Student: What is the target, and where does the binder sit?

Tutor: It is inosine 5'-monophosphate dehydrogenase from Myxococcota, an enzyme of guanine nucleotide synthesis. An 80-residue minibinder is modelled against a site made mostly of helices and loops. Every structure and every effect on binding we discuss is computed, not measured.

Student: The target sequence is: MPDLIPVRQYMSALPETIDEDLSLGDAKDRMYALDVRHLPVLREGRLIGILSQRDVAVAESLAQVELAEISVRQVMTQVPFTCGPNAHVEAVAREMAEHRYGSAIVVEPGHPTRVLGVFTTTDALRALAEIVDGLMGKN

The starting binder is: SVSVKEVKKLLKKFMNLEISKEEFKKKLQEKFPGKSPLEIARELVKANPNDKKFLFQVALALHKAFPIEDPKALVKKMKQ

Predicted starting complex, target first:
Amino acid sequence: MPDLIPVRQYMSALPETIDEDLSLGDAKDRMYALDVRHLPVLREGRLIGILSQRDVAVAESLAQVELAEISVRQVMTQVPFTCGPNAHVEAVAREMAEHRYGSAIVVEPGHPTRVLGVFTTTDALRALAEIVDGLMGKN
Amino acid sequence: SVSVKEVKKLLKKFMNLEISKEEFKKKLQEKFPGKSPLEIARELVKANPNDKKFLFQVALALHKAFPIEDPKALVKKMKQ
Repeated sequence: MPDLIPVRQYMSALPETIDEDLSLGDAKDRMYALDVRHLPVLREGRLIGILSQRDVAVAESLAQVELAEISVRQVMTQVPFTCGPNAHVEAVAREMAEHRYGSAIVVEPGHPTRVLGVFTTTDALRALAEIVDGLMGKN
Repeated sequence: SVSVKEVKKLLKKFMNLEISKEEFKKKLQEKFPGKSPLEIARELVKANPNDKKFLFQVALALHKAFPIEDPKALVKKMKQ
């Protein structure tokens, strides 16, 4: 069995977050400025969802009004996929593939609304590439 | 006939996380028995054709609650 690798090793730690009342226009601009495709969404400091670049794109294609008039909570994914920092990359990646999740929000064990990081499909691909390199003797 | 005011209230609850996706779908189907998401959207557009915020909210809520693969086609078809 290969060594079990925790998601904290590949996640984006201490990610920028946004409030649920932020406008979609501002959220989009923040994604571009930070070069990220996912932002955890908070209500009064507690995790309630995730906004993805795809969520923004869908909202733009449906929009009959300006993005400044649309709030993040209206567009975000309401029940984000979460995991602990010691969750295994292989298991989390499998779950993401089966359910087509673009990311997992890494939360503190015992505190499911406290964000520690974001683990994306890009992170999963990097982890899998490094695992393959190890099997081929490159590490 | 369908009460747009009641539907707006239901949409607001769903979009503000006050009810689950499953509860939203159940209540929506109770108001529109036997109708597809597209048929529901068309009735709501017909009932309130100039409210662009409402049309956006309807399209987005249906996209979130049902597996609608083409959001641009949804907006176009619901106006037909």

Call the best design so far the incumbent. Binder Gln57, in helix 4, grazes target Gln74. Can the glutamine 57 to threonine candidate out-bind the incumbent?

Tutor: No, it ties in the prediction, so the starting design stays. Thr57 has no lasting target contact, while binder Leu55 gains one with target Gln64. The glutamine seems to contribute little in this design.

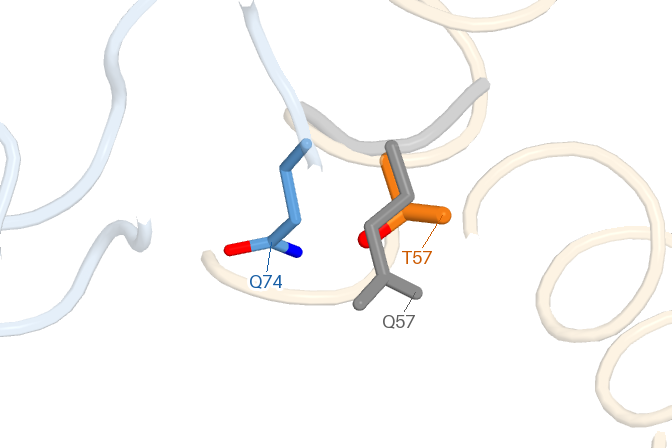
Glutamine 57 to threonine near target Gln74, with the old side chain gray, the new one orange and target residues blue. Here and below, any dashes link polar atoms that lie close in one sampled model; the discussion ignores those that don't recur across predictions.

Student: Binder Lys72, in helix 5, just reaches target Ser61. Does lysine 72 to tyrosine give better affinity than the incumbent has?

Tutor: No, poorer predicted affinity. The candidate has no reliable placement on the target, so its contacts cannot tell us why.

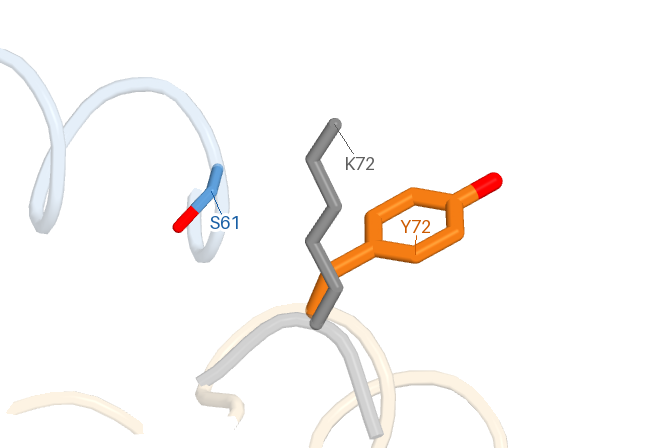
Lysine 72 to tyrosine beside target Ser61.

Student: Binder Ala59, in helix 4, rests against target Leu62. Does the alanine 59 to glutamate candidate bind less well than the incumbent?

Tutor: Yes, it is predicted to bind less well, and its bound position is uncertain. A larger, charged side chain probably sits badly against a leucine, which cannot compensate it for losing water.

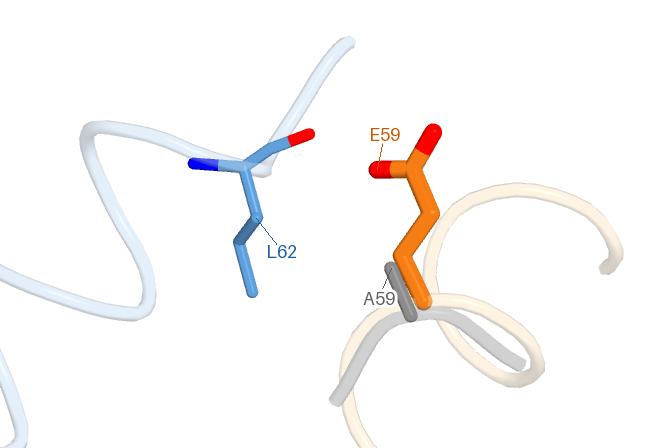
Alanine 59 to glutamate beside target Leu62.

Student: Binder Pro71, in helix 5, lies against target Val58 and Leu62. Can proline 71 to methionine make a stronger binder than the incumbent?

Tutor: No, it is expected to fall short, and no dependable complex emerges. Methionine is also nonpolar, so what goes missing may be proline's compact shape or its rigid backbone.

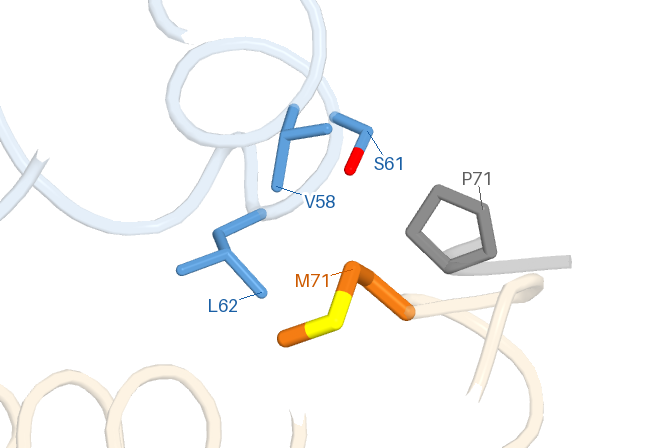
Proline 71 to methionine with target Val58, Ser61 and Leu62.

Student: Binder Lys64, in helix 4, hydrogen-bonds to the backbone of target Val75 and Met76 and leans on that valine. Does lysine 64 to isoleucine improve on the incumbent's affinity?

Tutor: No, computed affinity is poorer, and the binder's placement is unclear. An isoleucine side chain cannot donate hydrogen bonds to backbone carbonyls, so the replacement likely removes a polar anchor.

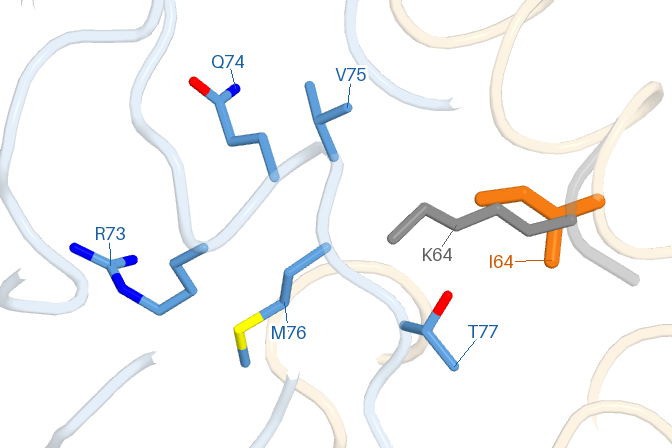
Lysine 64 to isoleucine alongside the target stretch from Arg73 to Thr77.

Student: Binder Met15, in helix 1, contacts target Gln74. Does the methionine 15 to phenylalanine candidate bind less well than the incumbent?

Tutor: No, it is predicted to bind far better, and it becomes the incumbent. Phe15 meets the same glutamine, which now also forms a hydrogen bond with binder Gln57. A flat, rigid ring may support the target's side chain better than flexible methionine does, holding it in place for that bond.

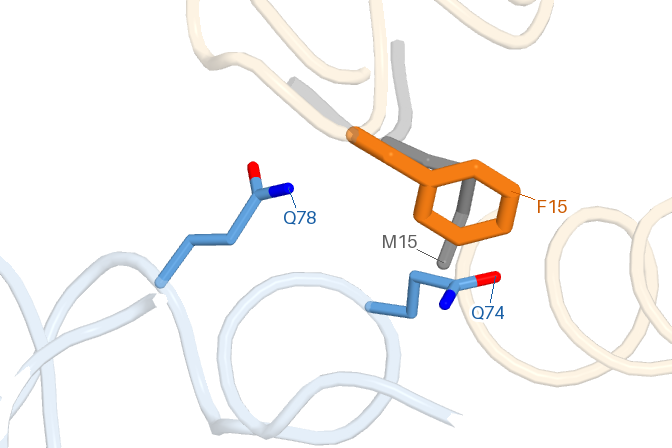
Methionine 15 to phenylalanine with target Gln74 and Gln78.

Student: Binder Asn16, in helix 1, hydrogen-bonds to target Arg73 and, through its own backbone, to target Arg43. Can the asparagine 16 to glutamate candidate out-bind the incumbent?

Tutor: No, it falls short in the prediction. Glu16 keeps the backbone bond and forms a salt bridge with target Arg73, but binder Gln57 loses its bond to target Gln74. Charge pairs compete with water, and this one may not repay that loss.

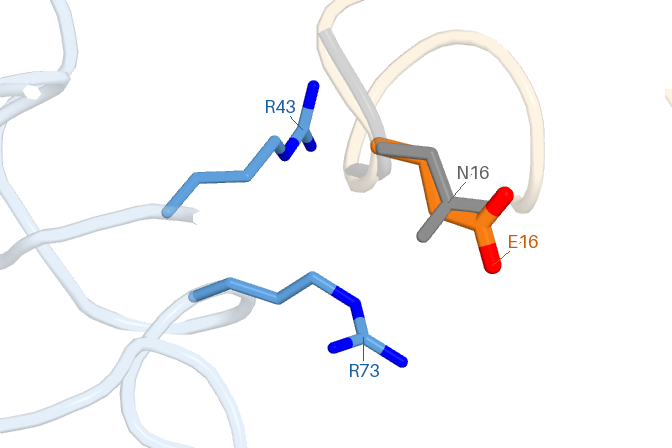
Asparagine 16 to glutamate with target Arg43 and Arg73.

Student: Binder Lys53, in helix 4, forms a salt bridge with target Glu69 in the starting design, but only brushes target Val65 and Glu69 in the incumbent. Does lysine 53 to phenylalanine give better affinity?

Tutor: No, about equal predicted affinity, so the incumbent stands. Phe53 settles against target Val65, while the bond from binder Gln57 to target Gln74 disappears. The gain and loss may cancel.

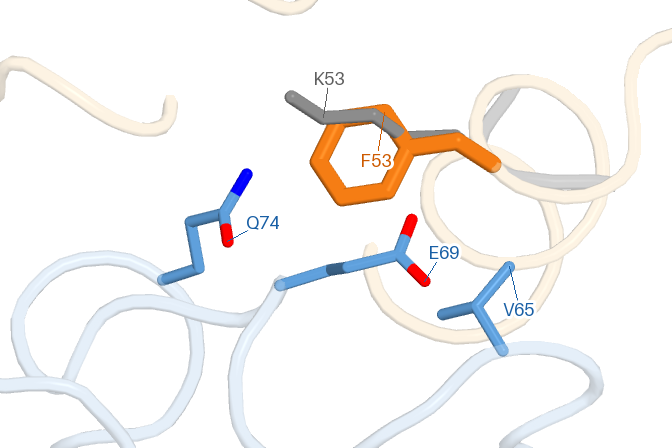
Lysine 53 to phenylalanine with target Val65, Glu69 and Gln74.

Student: Take that same lightly engaged lysine. Does the lysine 53 to methionine candidate bind less well than the incumbent?

Tutor: No, it is modelled as binding better, and Met53 joins Phe15 in the incumbent. It lies along both target Val65 and Glu69, and binder Gln57 keeps its bond. A flexible nonpolar chain seems to fit here without the disturbance a ring brings.

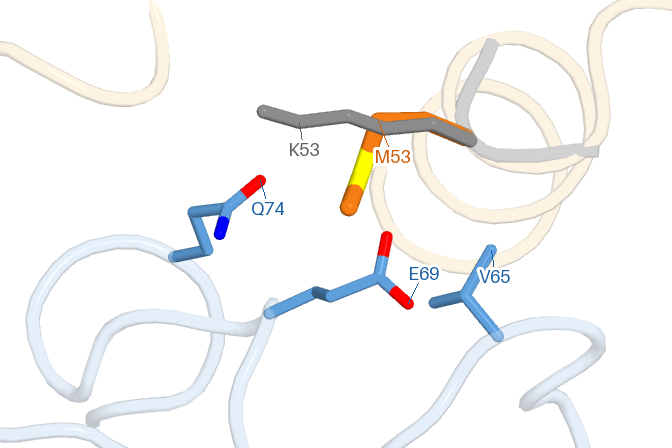
Lysine 53 to methionine with target Val65, Glu69 and Gln74.

Student: Binder His63, in helix 4, sits on target Val58. Can the histidine 63 to methionine candidate out-bind the incumbent?

Tutor: No, it is predicted to fall short. Met63 reaches target Leu62 as well as Val58, but binder Gln57 lets go of target Gln74. Perhaps a ring seats this helix better, even though the chain touches more.

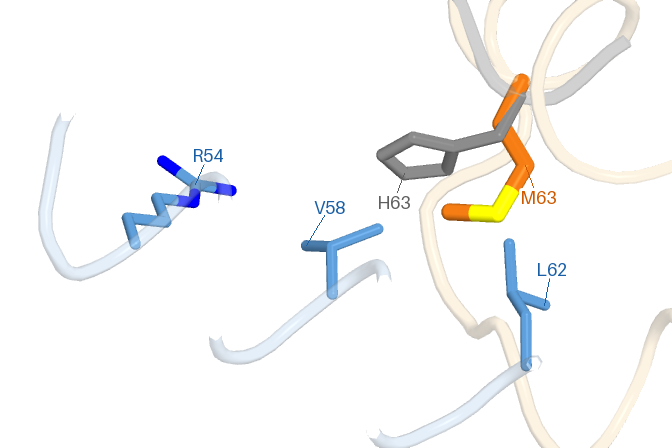
Histidine 63 to methionine with target Arg54, Val58 and Leu62.

Student: One candidate combines leucine 17 to lysine, glutamine 57 to aspartate and alanine 65 to valine. Binder Leu17, in a loop, nestles against target Ile48, Met76 and Gln78. In binder helix 4, Gln57 bonds to target Gln74 and Ala65 has no consistent target contact. Do these replacements give better affinity than the incumbent has?

Tutor: No, poorer computed affinity. Lys17 hydrogen-bonds to the backbone of target Ile48 and Gln78 and still lies against Met76 and Gln78. Asp57 keeps the bond to target Gln74, binder Val65 stays uninvolved, and binder Asn16 gains packing against target Arg73. Losing nonpolar contact with target Ile48 may hurt, but no single replacement can be blamed.

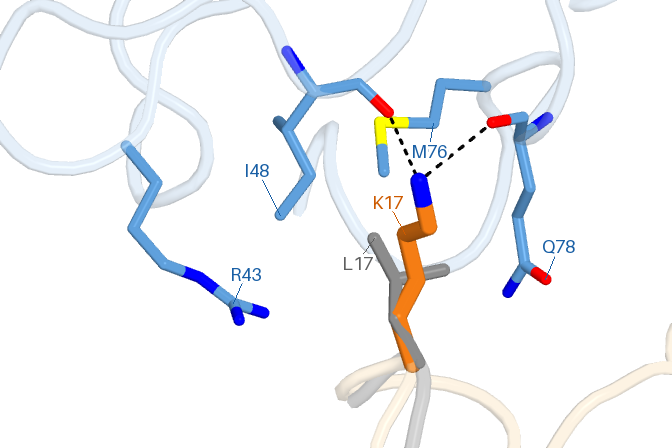
Leucine 17 to lysine with target Arg43, Ile48, Met76 and Gln78.

Student: Binder His63 still rests on target Val58. Does the histidine 63 to phenylalanine candidate bind less well than the incumbent?

Tutor: No, it is expected to bind about as well, and the histidine stays. Phe63 covers the same valine, which fits the idea that a flat ring matters more here than histidine's polar atoms.

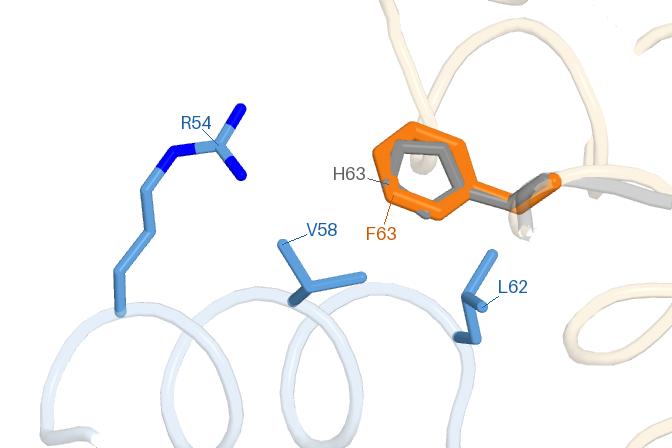
Histidine 63 to phenylalanine with target Arg54, Val58 and Leu62.

Student: Binder Leu60, in helix 4, presses against target Leu62, Gln74 and Val75. Can the leucine 60 to glutamate candidate out-bind the incumbent?

Tutor: No, it falls far short in the prediction, with no trustworthy bound arrangement. Burying a charge between the target's leucine and valine would probably be very costly.

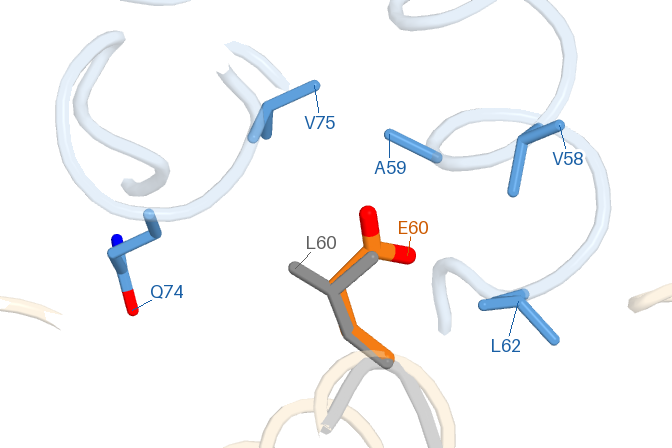
Leucine 60 to glutamate, overlaid on the earlier design's pose, with target Leu62, Gln74 and Val75.

Student: At that same leucine, does leucine 60 to tyrosine give better affinity than the incumbent has?

Tutor: No, far poorer predicted affinity. Tyr60 keeps leucine's partners, adds target Val58 and Ala59, and hydrogen-bonds to the backbone of target Val75. However, binder Lys64 loses both its bond and its packing with that valine, and binder Gln57 loses its bond to target Gln74. The bulky ring appears to displace its neighbours.

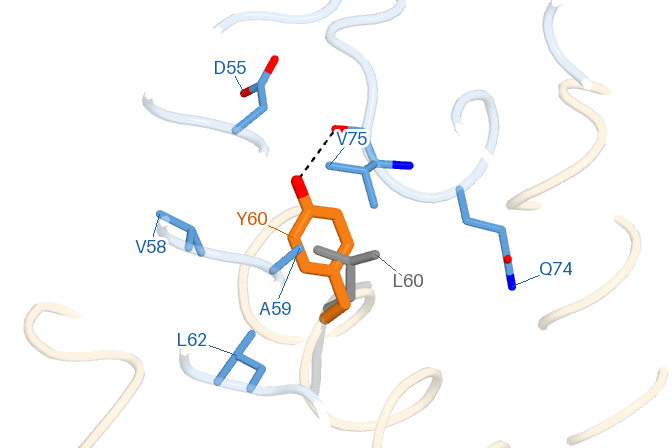
Leucine 60 to tyrosine with target Val58, Ala59, Leu62, Gln74 and Val75.

Student: Consider phenylalanine 24 to leucine, leucine 55 to histidine and histidine 63 to tyrosine together. Binder Phe24, in helix 2, has no stable target contact. In binder helix 4, Leu55 skims target Gln64 and His63 meets target Val58. Does this candidate bind less well than the incumbent?

Tutor: No, it is predicted to bind better, and all three replacements enter the incumbent. Leu24 stays off the target, His55 skims the same glutamine and Tyr63 covers the same valine, while binder Phe14 gains packing against target Gln78. Position 63 keeps a ring, but the contacts do not reveal which replacement helps.

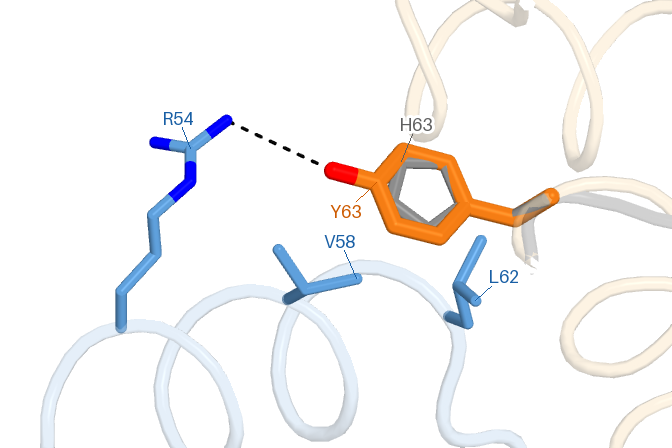
Histidine 63 to tyrosine with target Arg54, Val58 and Leu62.

Student: Now take phenylalanine 15 to alanine, leucine 60 to alanine and proline 71 to valine. Binder Phe15 contacts target Gln74, binder Leu60 contacts target Leu62, Gln74 and Val75, and binder Pro71 contacts target Leu62. Can this candidate out-bind the incumbent?

Tutor: No, it is computed to fall short. Only glancing contacts remain at those positions: Ala15 with target Arg73, Ala60 with target Leu62 and Gln74, and Val71 with target Ser61 and Leu62. Binder Phe56 picks up target Val75 and binder Leu74 picks up target Leu62, but binder Lys72 loses its packing with target Ser61 and binder Lys79 its bond to target Gln64. The alanines probably leave gaps, though the three effects cannot be separated.

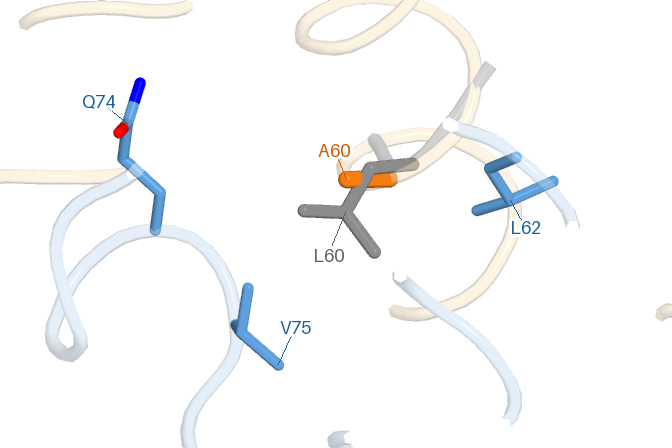
Leucine 60 to alanine with target Leu62, Gln74 and Val75.

Student: Which design is best overall?

Tutor: The one carrying Phe15, Leu24, Met53, His55 and Tyr63. It is predicted to bind far better than the start, with a confidently modelled interface. Its sequence is: SVSVKEVKKLLKKFFNLEISKEELKKKLQEKFPGKSPLEIARELVKANPNDKMFHFQVALALYKAFPIEDPKALVKKMKQ

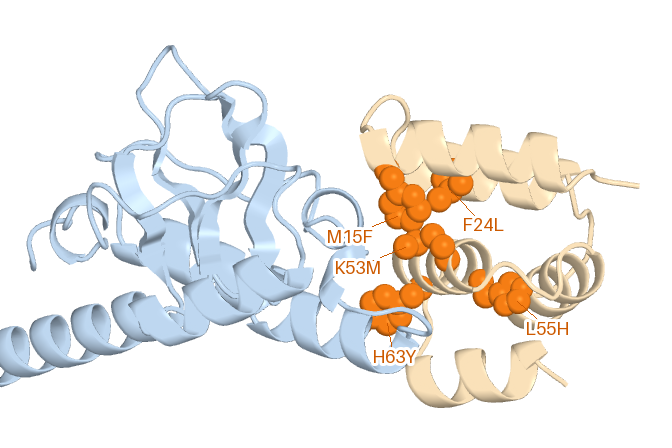
The whole final complex, with the target pale blue, the binder pale orange and side chains that differ from the start as orange spheres.

Student: So what does this target want from a binder?

Tutor: The predictions favor nonpolar cover for target Leu62, supplied by binder Phe56, Ala59, Leu60, Pro71 and Val75. Around that core, they favor phenylalanine at binder position 15 against target Gln74, a flexible nonpolar chain at 53 along target Val65 and Glu69, a ring at 63 over target Val58, and lysine at 64 to bond with the target backbone.

They disfavor negative charge at binder positions 59 and 60, tyrosine at 60 or 72, methionine in place of Pro71, and new contacts that come at the cost of existing hydrogen bonds to target Gln74 and Val75.